The binder covered a surface of the DUF3303 domain-containing protein where an exposed strand edge lay beside a helical segment, with hydrophobic side chains between them and polar ones along the rim.

Target sequence: MLWYCRFRWHENTRAEDVRRRVLEQHEAGTNKPDKIRGWYNLAGGGSGFLLVDTDDPHELTDLLQPYMDLVSWDVHAIYELRYQQMIDEFRQQLQATA

Starting binder sequence: DDEGKEIKLVIREKDKKGKEPEMVMRFGKEDVDIVEEFIVAFIENNYGEEAAEIAQDYLDEIEDEIDGMSSDEIQELLQELLDYLQELFS

Co-folded model of the target and the binder:
């Protein structure tokens, strides 16, 4: 299952605090880098998102919770759409209703 | 029908006093079972395995009620339950 995990730094969060926390969680093994499909920052800073692929709620919690004093999370359950597959599916659906 | 309607659940750390949400989950009605599992995992991490078993029992009791509810009703029920459980175990 795929998760869109948007983060936003709290107003008092400093970049050094984030770097330190990320390294601490890396050494602890809780970042689960093999489950992170993507990690993106907004170009303006202070916000971004992870794409996390897991079916285990404990893995998701272990990954996100250690940062909750530094960031707020906005988490969406998502699914991937593949362009050509969706085009084919939409064509079939419209023919069935026609 | 509730197709495409979002359910929102706000999850706070136990030491925060409701100023800013620490985590917001947004999901569809079809994902309720997975979100319930996440609630139990969150309770276990913060309050231990015995608390998680109690949380699971409450979620099991409301499962039949959820099966006929709208997305808005599910949101209210799960949010009230989560708030109650966090108060109970705090």
């Amino acid at each position: 299952m795929l998760w869109y995990c948007r983060f936003r730094w709290h107003e008092n969060t400093r970049a050094e605090d984030v770097r330190r926390r990320v390294l601490e969680q890396h050494e602890a093994g809780t970042n689960k880098p093999d489950k992170i499909r993507g990690w993106y920052n907004l170009a303006g800073g202070g916000s971004g998102f992870l794409l996390v692929d897991t079916d285990d709620p404990h893995e998701l919690t272990d990954l996100l919770q250690p940062y909750m004093d530094l960031v707020s999370w906005d988490v969406h359950a998502i699914y991937e759409l593949r362009y050509q597959q969706m085009i084919d599916e939409f064509r079939q659906q419209l023919q069935a209703t026609a | 029908d509730d197709e495409g309607k979002e359910i929102k659940l706000v999850i706070r750390e136990k030491d925060k006093k409701g100023k800013e949400p620490e985590m917001v989950m947004r999901f569809g009605k079809e994902d309720v079972d997975i979100v319930e599992e996440f609630i139990v995992a969150f309770i276990e991490n913060n309050y231990g395995e015995e608390a998680a078993e109690i949380a699971q029992d409450y979620l099991d009791e409301i499962e039949d009620e959820i099966d006929g509810m709208s997305s808005d009703e599910i949101q209210e029920l799960l949010q009230e339950l989560l708030d109650y459980l966090q108060e109970l175990f705090s």

The second strand of the 90-residue minibinder paired with the backbone of target W73, V75 and A77, while its first helix lay along target P57 to Q65. All structures and binding effects here were computed, not measured, and may be mistaken. Each mutant was made from the best binder so far, the incumbent, and compared with it.

## Mutant 1

With I to A at position 11, E to M at position 13 and N to S at position 45, predicted affinity was lower. Binder E13 had rested on target M68, and binder N45 had hydrogen-bonded to target D62. Serine may be too short for that bond, but the mutant could not be placed reliably.

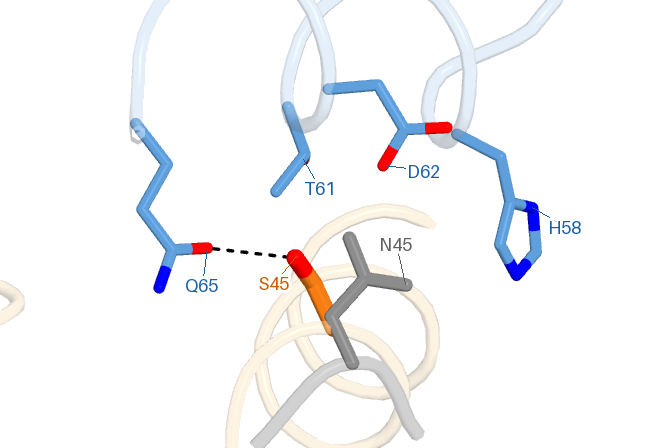
N to S at position 45, with the old side chain gray, the new one orange and target H58, T61, D62 and Q65 blue. In every panel, a dashed line is a polar contact in that particular model; the discussion ignores those that don't recur across predictions.

## Mutant 2

E to H at position 20 and N to L at position 45 left predicted binding essentially unchanged, and the incumbent stayed. On the binder helix, L45 gave up the hydrogen bond to target D62 but lay against target T61 and Q65, so packing may have compensated. Binder H20 only grazed target S72.

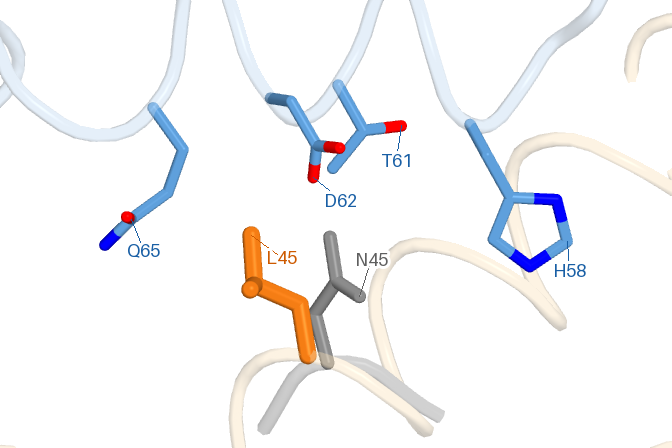
N to L at position 45, near target T61, D62 and Q65.

## Mutant 3

After E to D at position 6 and F to K at position 42, the modelled interaction got weaker. No dependable pose emerged. Binder E6 had been peripheral, whereas F42 had covered target Q65, a role that a flexible, charged lysine might fill poorly.

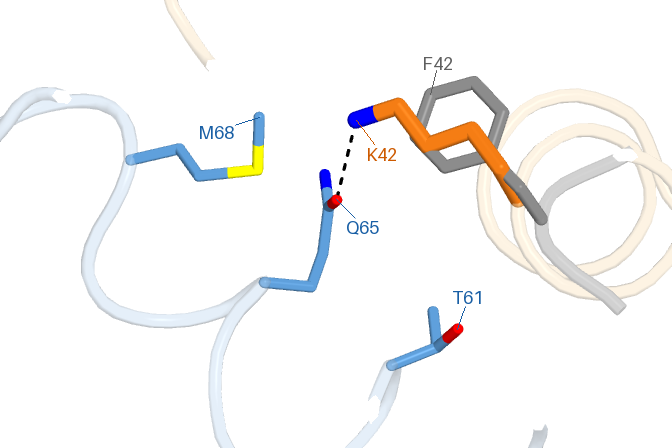
F to K at position 42, with target T61, Q65 and M68.

## Mutant 4

E to M at position 20, E to L at position 22 and D to E at position 31 gave similar predicted affinity and were not kept. The new side chains met target S72, M68 and the M1/A77 pair, respectively, but binder E13 lost its contact with target M68.

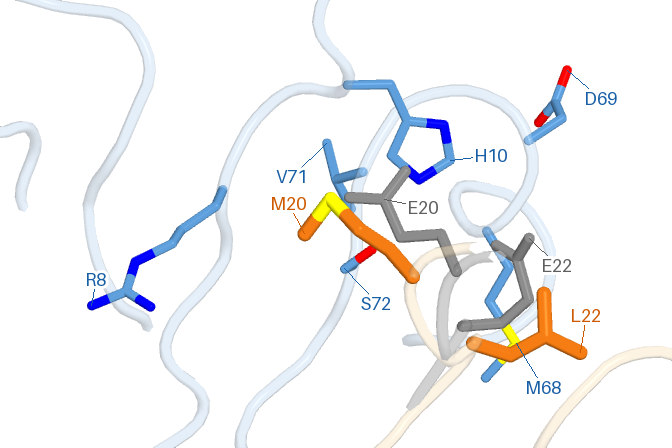
E to M at position 20 and E to L at position 22, near target M68 and S72.

## Mutant 5

With P to N at position 21 and F to T at position 38, predicted binding was greatly improved, and this mutant became the incumbent. Binder N21 reached target H10 and M68, where proline had made no lasting contact. Binder T38 surrendered most of the ring's packing against target P57, L60 and T61, while binder F27 gained target W3. Removing a strand proline or reducing helix bulk may have let the binder settle differently; neither edit was isolated.

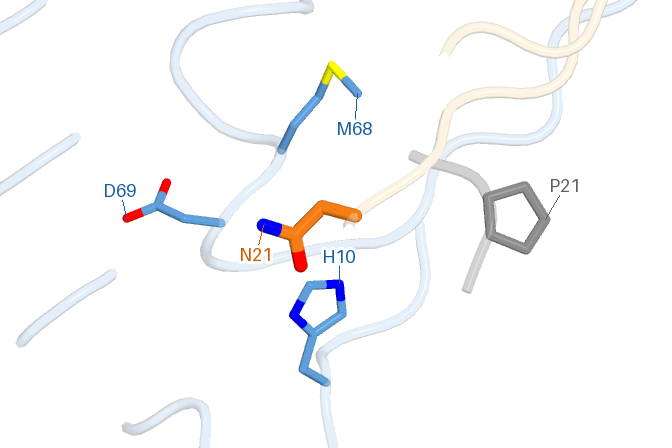
P to N at position 21, near target H10 and M68, with the old binder laid onto the new pose.

## Mutant 6

N to P at position 21, M to D at position 23 and D to S at position 31 sharply reduced predicted binding. The pose became uncertain. Besides restoring the proline, these edits put a charge where binder M23 had nestled among target L64, M68, W73 and V75, probably an expensive place to bury one.

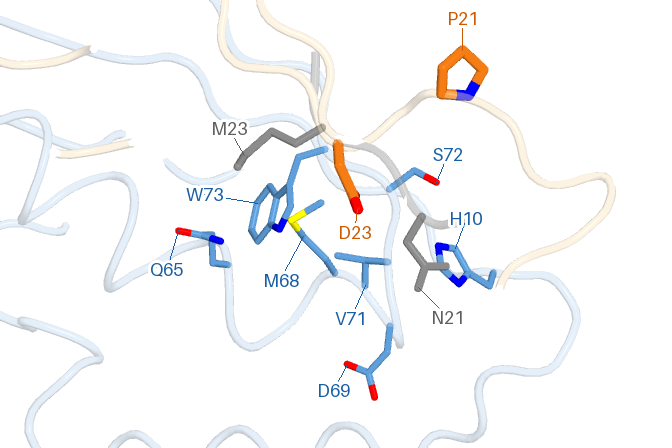
N to P at position 21 and M to D at position 23, laid onto the earlier pose near target H10, M68 and W73.

## Mutant 7

Following E to G at position 13, M to A at position 25 and A to F at position 41, the modelled interface deteriorated severely. Binder E13 had hydrogen-bonded to target Q65, and binder M25 had contacted target V75. Both side chains were cut back, and binder F41 may have crowded target P57 and H58, though no reliable structure confirmed this.

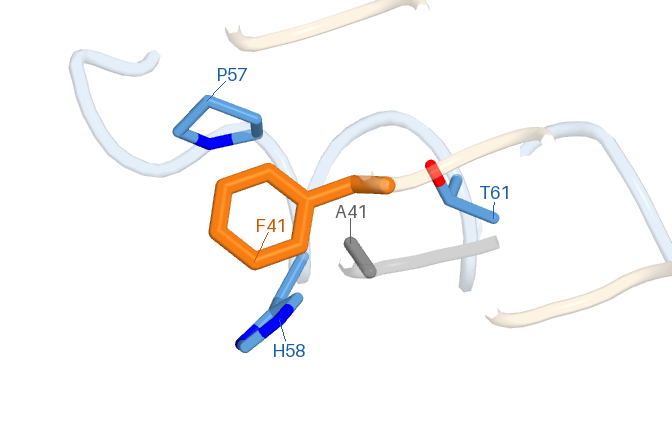
A to F at position 41, beside target P57, H58 and T61.

## Mutant 8

I to M at position 11, R to K at position 26 and F to Y at position 42 lowered predicted affinity. Binder K26 preserved the salt bridge to target D74, and binder Y42 still covered target Q65. The contacts did not explain the loss.

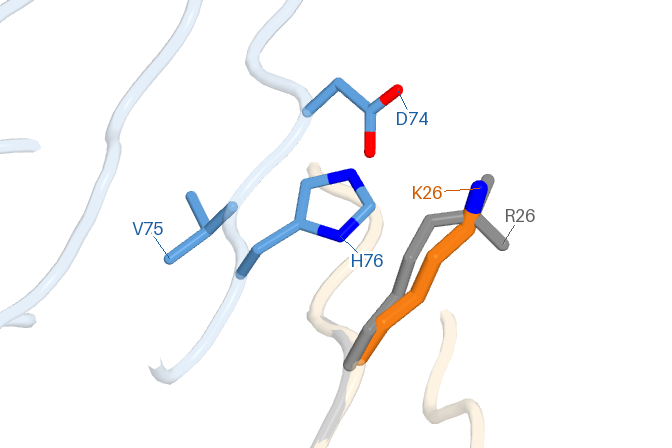
R to K at position 26, with target D74, V75 and H76.

## Mutant 9

For E to F at position 13, N to F at position 21 and M to F at position 23, the modelled interaction was far weaker. No trustworthy pose remained. Phenylalanine could not replace binder E13's hydrogen bond to target Q65, and the rings probably overfilled the space around target M68.

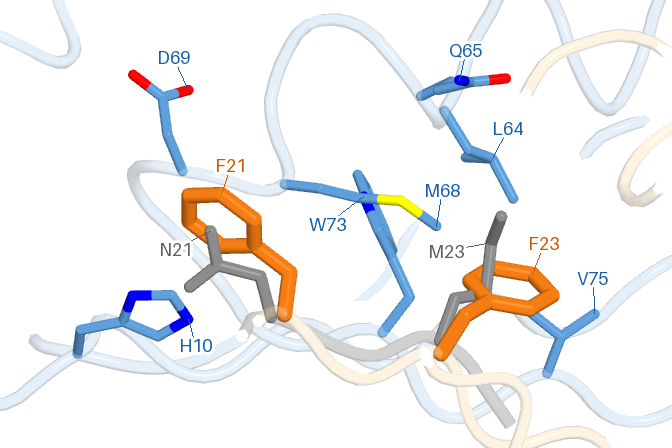
N to F at position 21 and M to F at position 23, near target H10, L64, M68 and W73.

## Mutant 10

I to D at position 34, V to A at position 35 and E to Q at position 37 raised predicted affinity and were carried forward. Binder position 34 switched from target M1 and W3 to target P57, which position 37 continued to touch. Position 35 stayed clear of the target. These contacts offered no obvious reason for the gain.

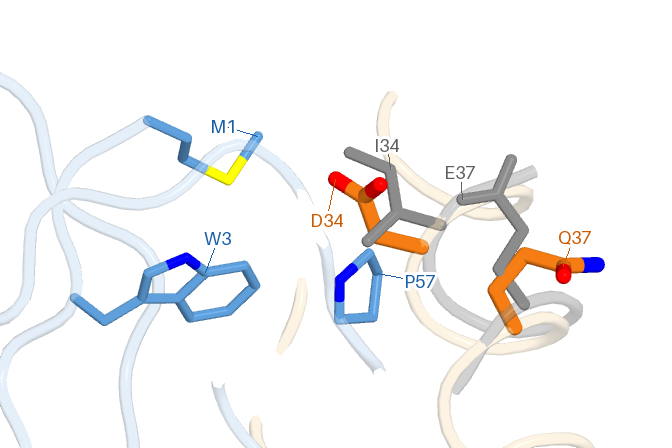
I to D at position 34 and E to Q at position 37, with target M1, W3 and P57.

## Mutant 11

With N to E at position 21 and M to I at position 25, predicted binding was much reduced. The binder could no longer be positioned with confidence. Its E21 may have been repelled by target D69, or branched isoleucine may have fitted target L60 and V75 less well than methionine had.

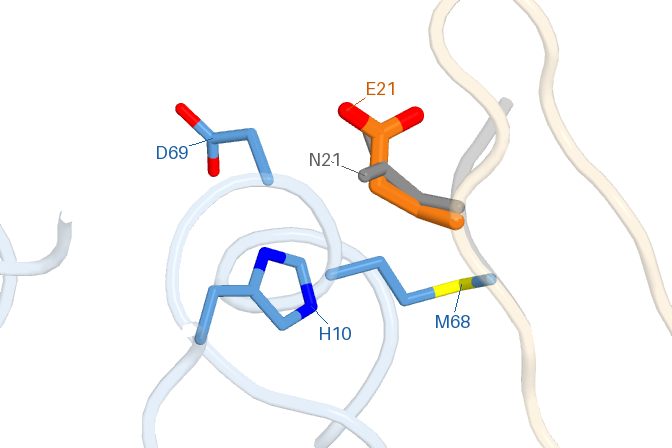
N to E at position 21, near target H10, M68 and D69.

## Mutant 12

V to I at position 24, G to P at position 28 and V to A at position 32 improved the modelled interface, giving a new incumbent. Binder I24 kept the backbone hydrogen bonds to target W73 and V75, while position 32 remained outside the interface. Binder P28 added packing against target A77 and possibly stiffened its loop. Binder R26 traded a backbone bond to target A77 for a hydrogen bond to target H76.

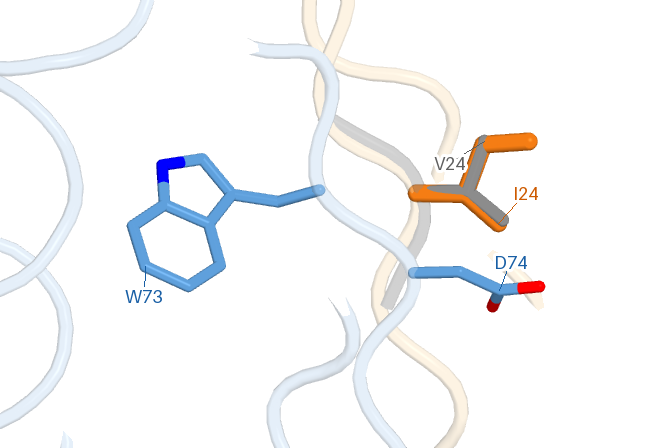
V to I at position 24, beside target W73 and D74.

## Mutant 13

After E to Q at position 6, K to L at position 19 and M to L at position 25, predicted affinity was lower. Binder K19's hydrogen bond to target H10 disappeared, and binder L25 touched target V75 but no longer L60. Either loss could have been responsible.

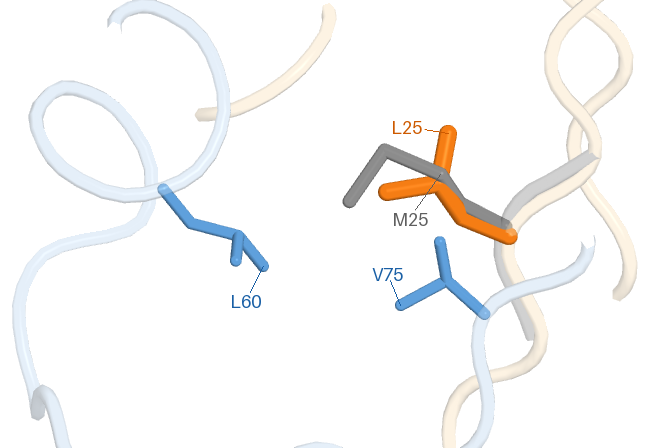
M to L at position 25, with target L60 and V75.

## Mutant 14

I to F at position 11 and D to L at position 31 made the modelled interaction stronger, and both were retained. Binder D31 had only brushed target M1, whereas leucine packed against target M1 and W3, plausibly a better match for that hydrophobic patch. Position 11 still just grazed target M68, although an indirect contribution remained possible.

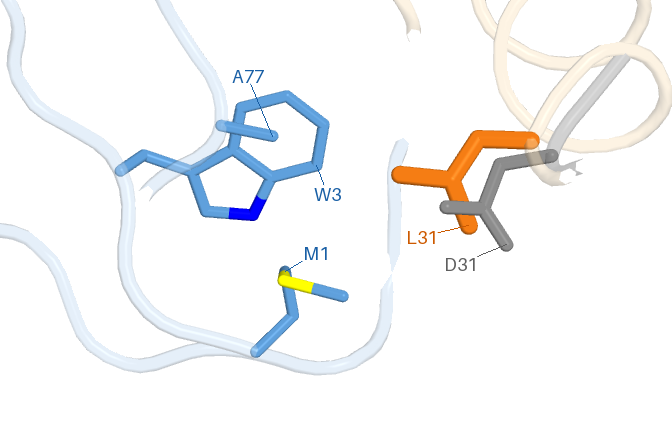
D to L at position 31, near target M1, W3 and A77.

## Mutant 15

With E to Q at position 13 and E to M at position 36, predicted binding was about the same, so the incumbent stood. Like glutamate, binder Q13 hydrogen-bonded to target Q65 and lay against target M68. Position 36 made no persistent target contact in either form.

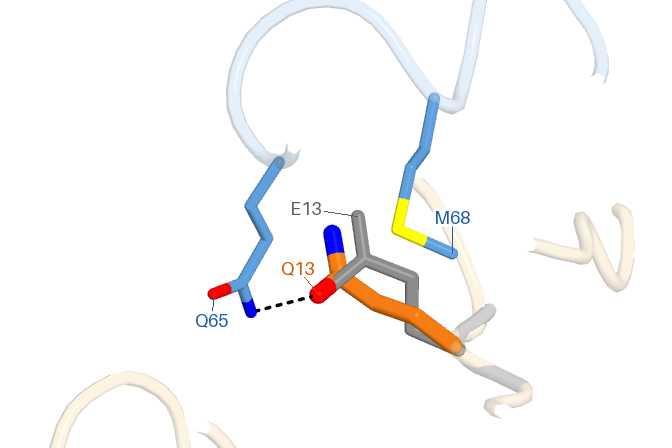
E to Q at position 13, beside target Q65 and M68.

## Mutant 16

E to Q at position 13 and E to K at position 22 reduced predicted binding. This time binder Q13 lacked the hydrogen bond to target Q65. Since glutamine had been tolerated before, the charge reversal at position 22 was the likelier cause, although that residue hardly touched the target before or after.

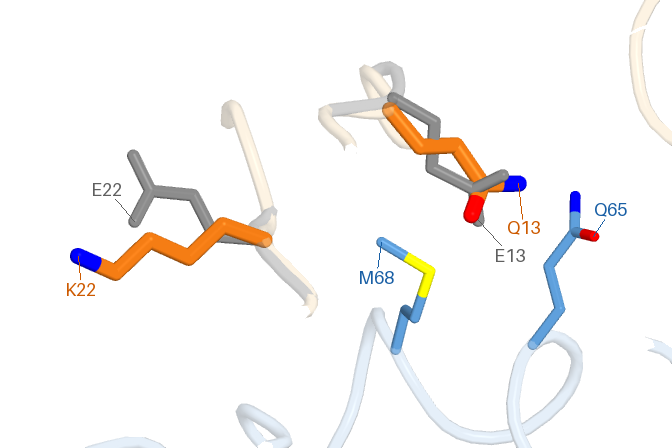
E to Q at position 13 and E to K at position 22, with target Q65 and M68.

## Mutant 17

With E to L at position 13 and T to Y at position 38, predicted affinity was far lower. Binder L13 lost touch with target Q65 and M68. Binder Y38 gained target W3, P57 and L60, but binder M25 came away from target L60 and V75, suggesting that the ring displaced useful strand contacts.

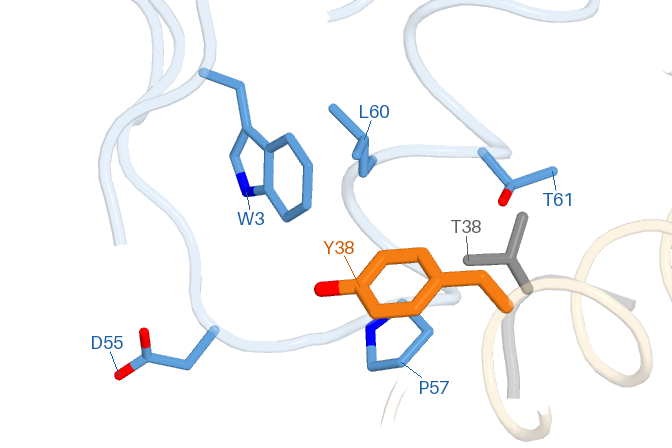
T to Y at position 38, near target W3, P57 and L60.

## The resulting design

Mutant 14 was the best overall and also carried the edits of mutants 5, 10 and 12. Its interface was confidently modelled, and its predicted affinity was far higher than that of the starting binder.

Final binder sequence: DDEGKEIKLVFREKDKKGKENEMIMRFPKELADDAEQTIVAFIENNYGEEAAEIAQDYLDEIEDEIDGMSSDEIQELLQELLDYLQELFS

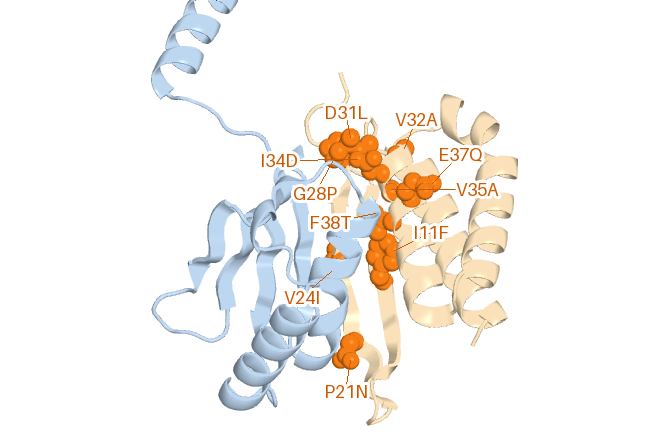
The final complex, with the target pale blue, the binder pale orange and side chains that differ from the start as orange spheres.

The predictions favored a binder strand paired with target W73 and V75 through positions 24 and 26, with a salt bridge from binder R26 to target D74. Flexible methionines at binder positions 23 and 25 filled the hydrophobic surface, and P28 and L31 extended coverage to target A77, M1 and W3. Binder K19 and N21 met target H10, while hydrogen-bonding side chains at binder positions 13, 45 and 46 joined F42 around target Q65.

Small residues were favored at binder positions 38 and 41. Charge or aromatic bulk at positions 21 and 23, replacement of M25, and lysine at position 22 or 42 accompanied weaker predicted binding. Because edits always came in groups, these preferences remained inferences.